# Substitutions in a minibinder against a Myxococcia glyoxalase

The starting design was a helical minibinder of 93 residues, modelled against a glyoxalase from Myxococcia. The target sequence may represent one domain of that protein.

Target sequence: MKTPSGPTDWNFLTPQLPVSDIRETQAYYRDVLGFKIAWIWREEYGAVYNGRTEIFFSREEGEIRPVCCFVRVDNADEVLAVYRDRGVKIVEEIASHPYGMREFSIEDNNGHRFRIGHSEGPVESATPGGSG

Starting binder: RPPVEFEEFLRALADEGDAEGAALIFTGEADEPRAQRLLERVGRRLDLTPEEVAEHVRAVQSFARHPVQAPIADLFERDPGAGLQALQELLAQ

A model of the two together, with the target as the first chain:
């Protein structure tokens, strides 16, 4: 049986985020969010990475339209502790949700948002006293 | 000493004239012996440590995936000489 999505299989996805200044954004991601700088091209494009996650930036004039991405991490509480200590803007406080995710949300220096979370599996009704 | 900027590394890479070595780097096969010999020459020219060279190779591979530059990487895969020429023309802008 042929899959209906044969020629439409995607290999991977790299978000490209509009920013007002490439170098300033790369410095924020490096110094605050813990990324490494990959490259910059003519102050028009740039890239950062963190582990296997890569983000591209494009320089845009005018008002930046923010996007939101979801990020899986090993332990959202540990990431939050580091980011809070570094003064990252927290736009949604950490919580465990009925759908099994423990997550918080941040906003970067251009207004882009990241929901950052880890899975706890099924919560509350099945695991008395302690699933975190 | 001050870090070598990405564009400076890319120019040195292109200036070596090794189209086959450059193609291997742009297409993700930098571990191949020809690519390593090219990187060794570039590293010596720019006075880079092996760690600094590896960081720039990662940067080249990331750069090659960006939509503006991806056609150059596609050329390198099919025709290393055409890929190198396209890179040289890009750098000349």
């Amino acid at each position: 049986m042929k899959t209906p999505s044969g020629p439409t299989d995607w290999n991977f996805l790299t978000p490209q985020l509009p920013v007002s200044d490439i170098r300033e954004t790369q410095a924020y991601y490096r110094d605050v969010l813990g990324f490494k700088i990959a490259w910059i091209w003519r102050e028009e494009y740039g890239a950062v990475y963190n582990g296997r996650t890569e983000i591209f930036f494009s320089r845009e004039e005018g008002e930046i339209r923010p996007v939101c991405c979801f990020v899986r991490v090993d332990n959202a509480d540990e990431v939050l502790a580091v980011y809070r200590d570094r003064g990252v803007k927290i736009v949604e406080e950490i919580a465990s949700h009925p759908y099994g995710m423990r997550e918080f949300s941040i906003e970067d220096n251009n207004g882009h948002r990241f929901r950052i979370g880890h899975s706890e599996g099924p919560v509350e009704s099945a695991t008395p006293g302690g699933s975190g | 000493r001050p870090p070598v900027e990405f564009e400076e590394f890319l120019r040195a890479l292109a200036d070596e004239g090794d189209a086959e070595g450059a193609a291997l780097i742009f297409t993700g096969e930098a571990d191949e012996p020809r690519a390593q010999r090219l990187l060794e020459r570039v590293g010596r020219r720019l006075d880079l440590t092996p760690e600094e060279v590896a960081e720039h190779v990662r940067a080249v591979q990331s750069f090659a995936r960006h939509p503006v530059q991806a056609p150059i990487a596609d050329l390198f895969e099919r025709d290393p000489g055409a890929g190198l020429q396209a890179l040289q023309e890009l750098l000349a802008q």

The binder sat against a group of target strands rich in aromatic side chains. F6 in its first helix and F63 in its fourth lay against target W39, while binder E7, F63, L90 and L91 gathered around target W41. In a binder loop, H66 reached target Q16, W39, Y45 and F56, with V68 also resting on Y45.

Polar contacts accompanied this packing. Binder E5, E7 and R65 formed salt bridges with target R23, R42 and E54, respectively. Binder S62 hydrogen-bonded to target W39 and E54, and binder R58 to target Y49.

All structures and binding outcomes here were computed, and none was measured in an assay. Each round altered the parent, meaning the best design up to that point, and was judged against it.

## Round 1: A59G

Carrying A59G, the binder was predicted to bind better than its parent. Position 59, in the fourth helix, only grazed target A38 and W39, whether as alanine or glycine. Nearby, binder R58 gained a salt bridge with target E54. Glycine usually costs a helix some stability, but removing the methyl group may have let this one settle more comfortably against the target strand. A59G was carried forward.

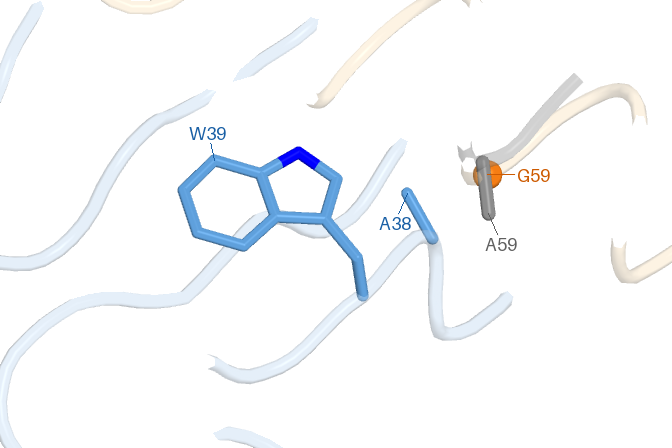
A59G beside target A38 and W39, with the old side chain in gray, the new one in orange and target residues in blue. Only one of the repeated predictions is pictured each time, with dashes for its possible hydrogen bonds; the discussion ignores those that don't recur across predictions.

## Round 2: H66L

With H66L, binding to the target was likely to be poorer. The binder's loop histidine had hydrogen-bonded to target Q16 while lying against W39, Y45 and F56. Leucine kept W39 and Y45 but lost Q16 and F56. A flat ring with polar nitrogens can both pack and hydrogen-bond, which probably suited this partly polar site better than a branched hydrocarbon. H66 stayed.

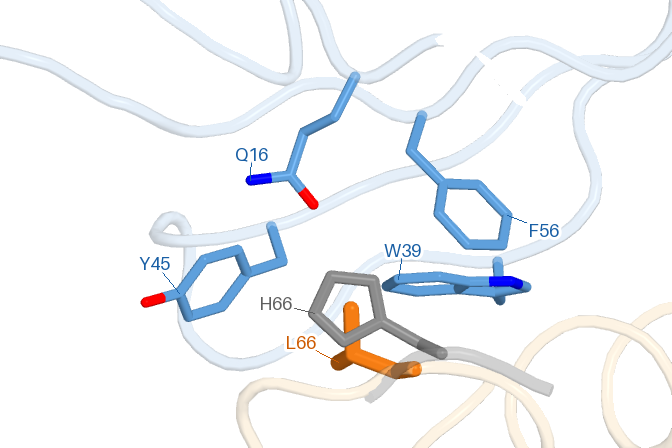
H66L with target Q16, W39, Y45 and F56.

## Round 3: F63L

As for F63L, the binder ended up with far weaker predicted binding. From the fourth helix, phenylalanine had spanned target W39 and W41, whereas leucine reached only W39. Binder E7 also lost its contact with W41. The shorter side chain seemed unable to fill the space beside the tryptophans, and the substitution was dropped.

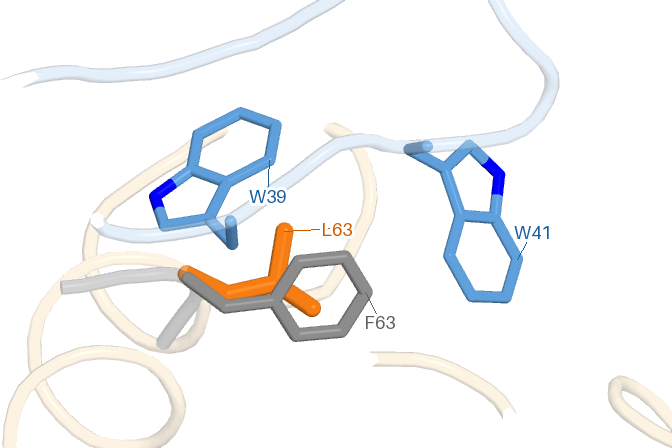
F63L with target W39 and W41.

## Round 4: D15E

Following D15E, the modelled complex was about as stable as before. Neither aspartate nor glutamate at this position in the binder's first helix made a lasting contact with the target. Lengthening a side chain while keeping its charge, away from the interface, would be expected to matter little. The parent kept D15.

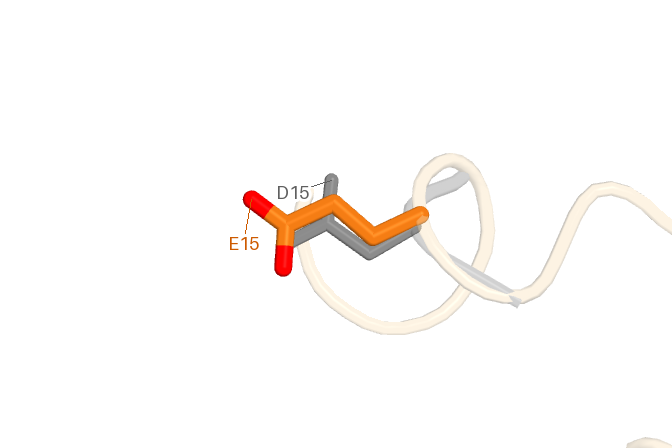
D15E, with no target residue near enough to be drawn.

## Round 5: E40R and I72V

All told, the variant with E40R and I72V was predicted to bind more strongly. The first substitution reversed a charge in the binder's third helix, and the second trimmed a hydrophobic side chain in its fifth. Neither position touched the target consistently, before or after, so the contacts did not explain the gain. An effect on the binder's own fold or overall charge was possible, but neither substitution could be credited separately. Both joined A59G in the new parent.

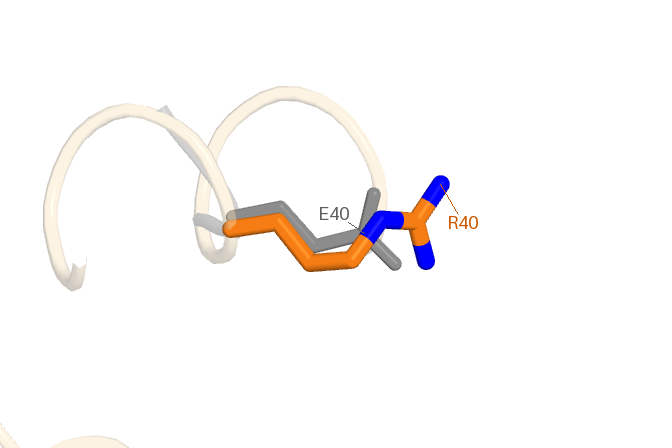
E40R, with no target residue near enough to be drawn.

## Round 6: E7L and E55I

Carrying E7L and E55I, the binder was greatly impaired in predicted binding. In the first helix, leucine preserved E7's contact with target W41 but gave up both the packing and the salt bridge with target R42. In the fourth helix, isoleucine lost E55's faint contact with target K36. The salt bridge looked like the more serious loss, although this round could not separate the substitutions. Neither was kept.

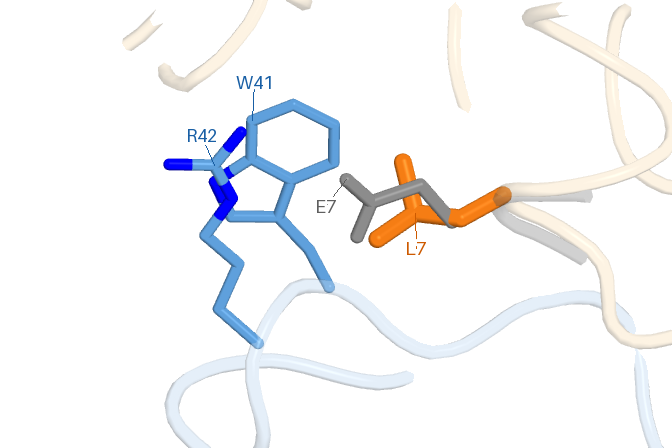
E7L with target W41 and R42.

## Round 7: R58L and R65L

With R58L and R65L together, binding was expected to be poorer. In the parent, both arginines of the binder's fourth helix paired with target E54, and R58 also lay along target Y49 and R65 against target F12. L65 still met F12, but L58 only brushed Y49, and the salt bridges were gone. Leucine could imitate some of arginine's hydrocarbon stem but offered no charge to E54, a likely reason for the decline. Both arginines stayed.

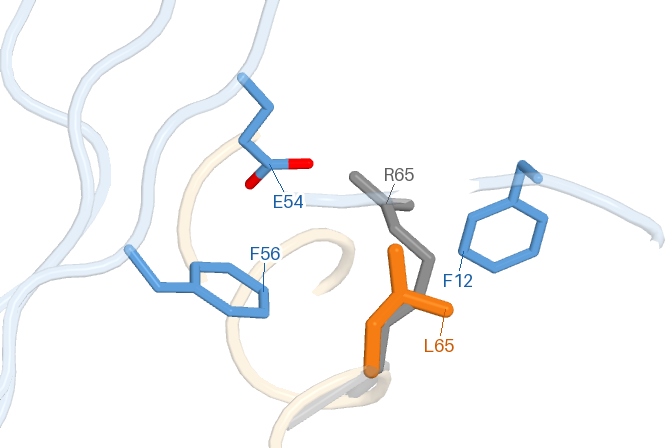
R65L with target F12, E54 and F56.

## Round 8: R58F

As for R58F, the binder ended up binding worse in the prediction. Phenylalanine maintained the contact with target Y49 and added one with A38, but could not form the salt bridge to target E54. Because R65 was left in place, this round suggested that R58 mattered in its own right and that extra hydrophobic contact did not make up for its charge. The parent was unchanged.

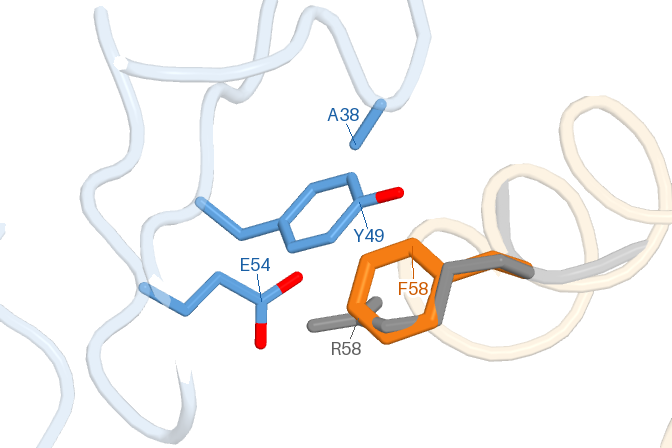
R58F with target A38, Y49 and E54.

## Round 9: F63Y

Following F63Y, the complex was predicted to be less stable. Tyrosine met target W39 and W41 just as the binder's phenylalanine had, so the contacts gave no clear reason. Its hydroxyl may have been crowded, or buried without a hydrogen-bonding partner. The loss was smaller than with leucine, consistent with a site that preferred an aromatic ring, ideally a nonpolar one. F63 was retained.

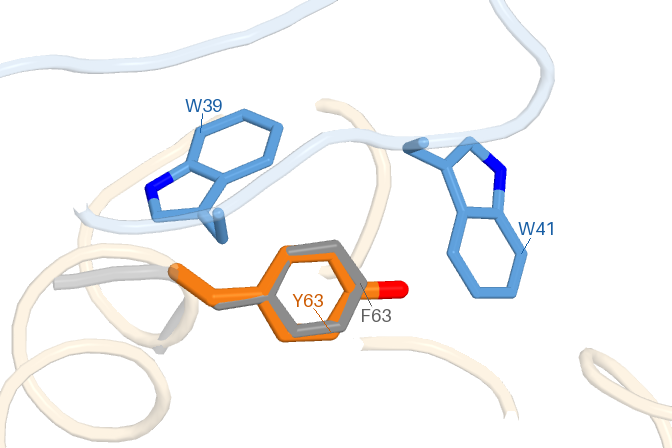
F63Y with target W39 and W41.

## Round 10: F6L and G59I

All told, the variant with F6L and G59I bound far more weakly in the model. Binder L6 still met target W39, and I59 pressed against target A38 and W39, which glycine had only skimmed. Binder L90 gained a backbone hydrogen bond to target R42, but the bridge from binder R58 to target E54 disappeared. Bulk at position 59 may have displaced the fourth helix, in keeping with round 1, though losing the ring at position 6 could also have contributed. The pair was discarded.

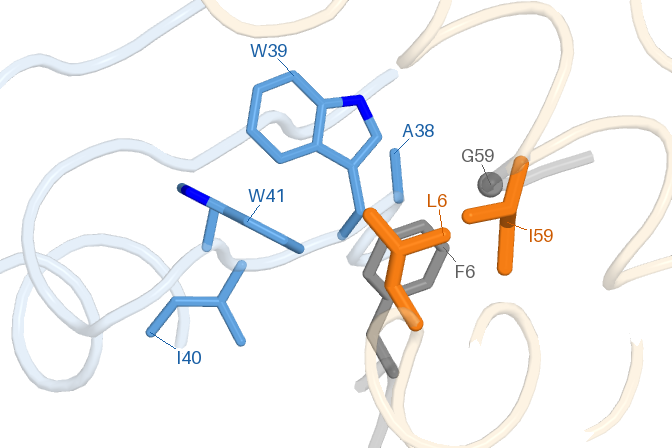
F6L and G59I with target A38, W39, I40 and W41.

## Round 11: G59A and V68R

Carrying G59A and V68R, the binder was predicted to bind much less well than the parent. Restoring alanine left the light contacts with target A38 and W39 intact, yet binder R58 again lost its bridge to target E54, mirroring round 1. In the binder loop, V68 had rested against target W41 and Y45. Arginine kept Y45 and hydrogen-bonded to it, but left W41. Either substitution could have hurt, and neither was carried forward.

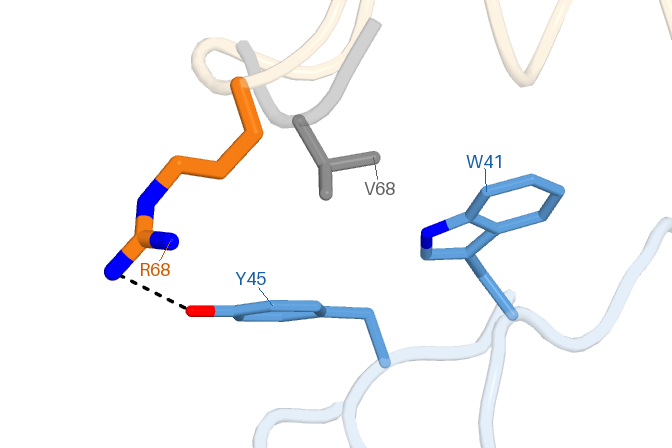
V68R with target W41 and Y45.

## Round 12: E5W and R58F

With E5W and R58F, binding was likely to be far poorer. E5, in the loop preceding the binder's first helix, had paired with target R23, whereas tryptophan found no stable partner. Binder F58 lay against target A38, Y49 and E54 without a salt bridge, and binder L90 gained a backbone hydrogen bond to target R42. R58F alone had cost less on the same parent, suggesting that replacing E5 added to the damage. Both were set aside.

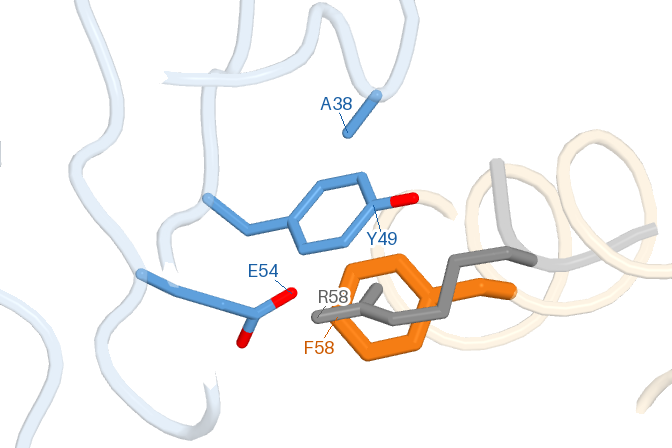
R58F with target A38, Y49 and E54.

## Round 13: F63L and L91I

As for F63L with L91I, the binder ended up with much worse predicted binding. As in round 3, binder L63 reached only target W39, and binder E7 lost target W41. In the sixth helix, L91 had touched W41 and made a backbone hydrogen bond to target R42. Isoleucine only brushed R42, and binder L90 made such a bond instead. F63L had already been very costly alone, so the share due to L91I remained uncertain. The parent stood.

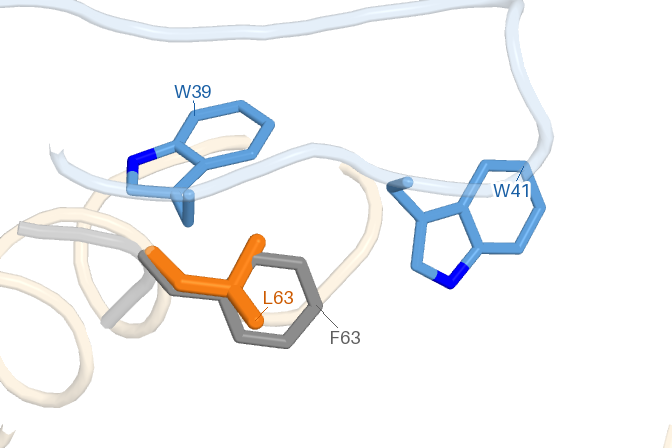
F63L with target W39 and W41.

## Round 14: E7M

Following E7M, the modelled complex was far less stable. Methionine held on to target W41 but lost glutamate's packing and salt bridge with target R42. Binder L91 also let go of W41 and R42, and a new bridge between binder E55 and target K36 evidently did not compensate. This single substitution supported the inference from round 6 that position 7 needed its negative charge. E7 stayed.

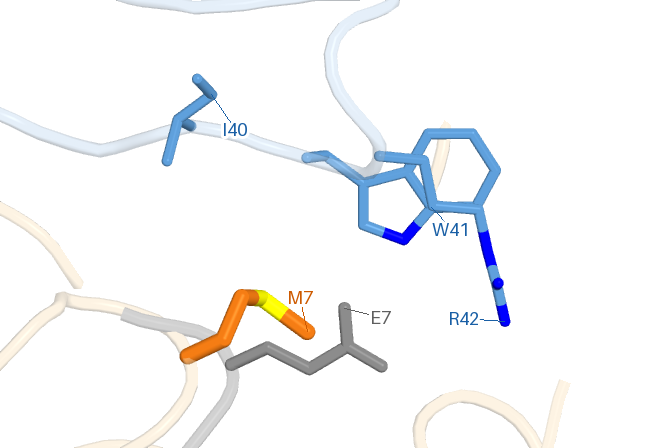
E7M with target I40, W41 and R42.

## Round 15: S62Y

All told, the S62Y variant was predicted to bind much more weakly. The small serine in the binder's fourth helix had hydrogen-bonded to target W39 and E54. Tyrosine traded those bonds for packing against target A38, Y49 and E54. Binder R58 lost its bridge to E54, although binder L90 gained a backbone hydrogen bond to target R42. The large ring probably disrupted a closely fitted polar network, and it was not kept.

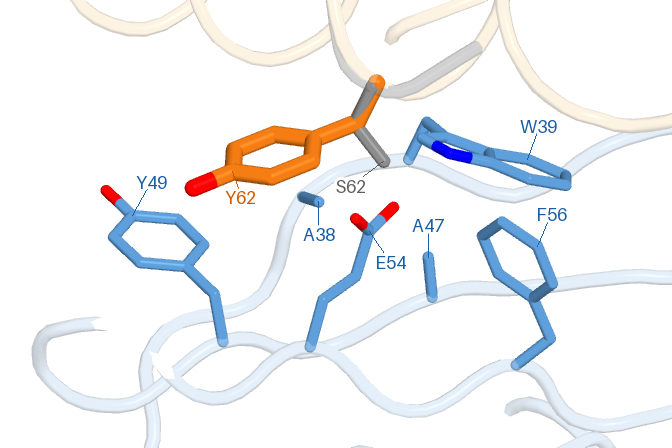
S62Y with target A38, W39, A47, Y49, E54 and F56.

## Round 16: E7F

Carrying E7F, the binder was severely impaired in computed binding. Phenylalanine touched target W41 but not R42, and binder L91 lost its backbone hydrogen bond to R42. Leucine, methionine and phenylalanine had each preserved the tryptophan contact while losing the arginine, pointing to the missing carboxylate as the common cause. E7F was dropped.

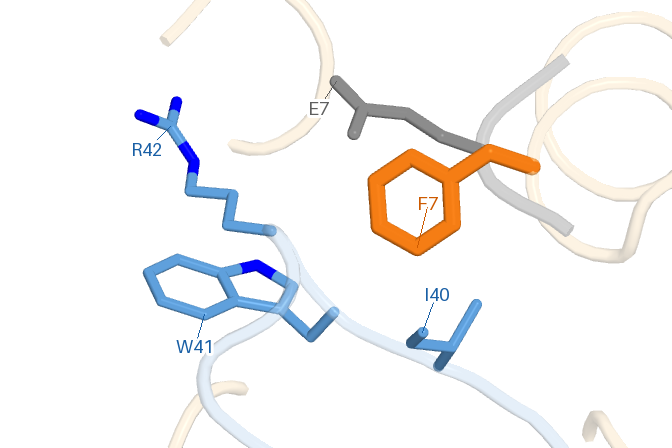
E7F with target I40, W41 and R42.

## The resulting design

The best design overall came from round 5 and carried E40R, A59G and I72V. It was predicted to bind far better than the starting design, and its interface was modelled with confidence.

Final binder: RPPVEFEEFLRALADEGDAEGAALIFTGEADEPRAQRLLRRVGRRLDLTPEEVAEHVRGVQSFARHPVQAPVADLFERDPGAGLQALQELLAQ

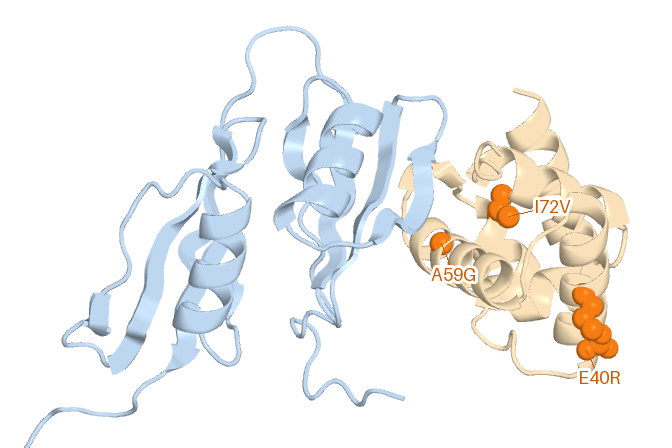
The whole final complex, with the target in pale blue, the binder in pale orange and the side chains that differ from the start as orange spheres.

## What this target wants from a binder

The predictions favored close packing around target W39 and W41, with phenylalanine at binder position 63 preferred to leucine or tyrosine. Binder F6, V68, L90 and L91 completed this patch, although their individual importance was not isolated. At binder position 66, histidine appeared to suit the need for both ring packing and a hydrogen bond to target Q16.

The predictions also favored matching the target's charges: binder E7 against target R42, binder R58 against target E54 and, on evidence from paired substitutions only, binder E5 against target R23. Binder R65 paired with E54 too, but was never replaced alone. Where the fourth helix approached the target strands, small residues fared best, with glycine at position 59 and a hydrogen-bonding serine at 62. Away from the interface, E40R and I72V were favored as a pair.

The changes to avoid, by these predictions, were shrinking F63, adding bulk at binder positions 59 or 62, and trading a salt bridge or hydrogen bond for hydrophobic contact, even on a surface this aromatic.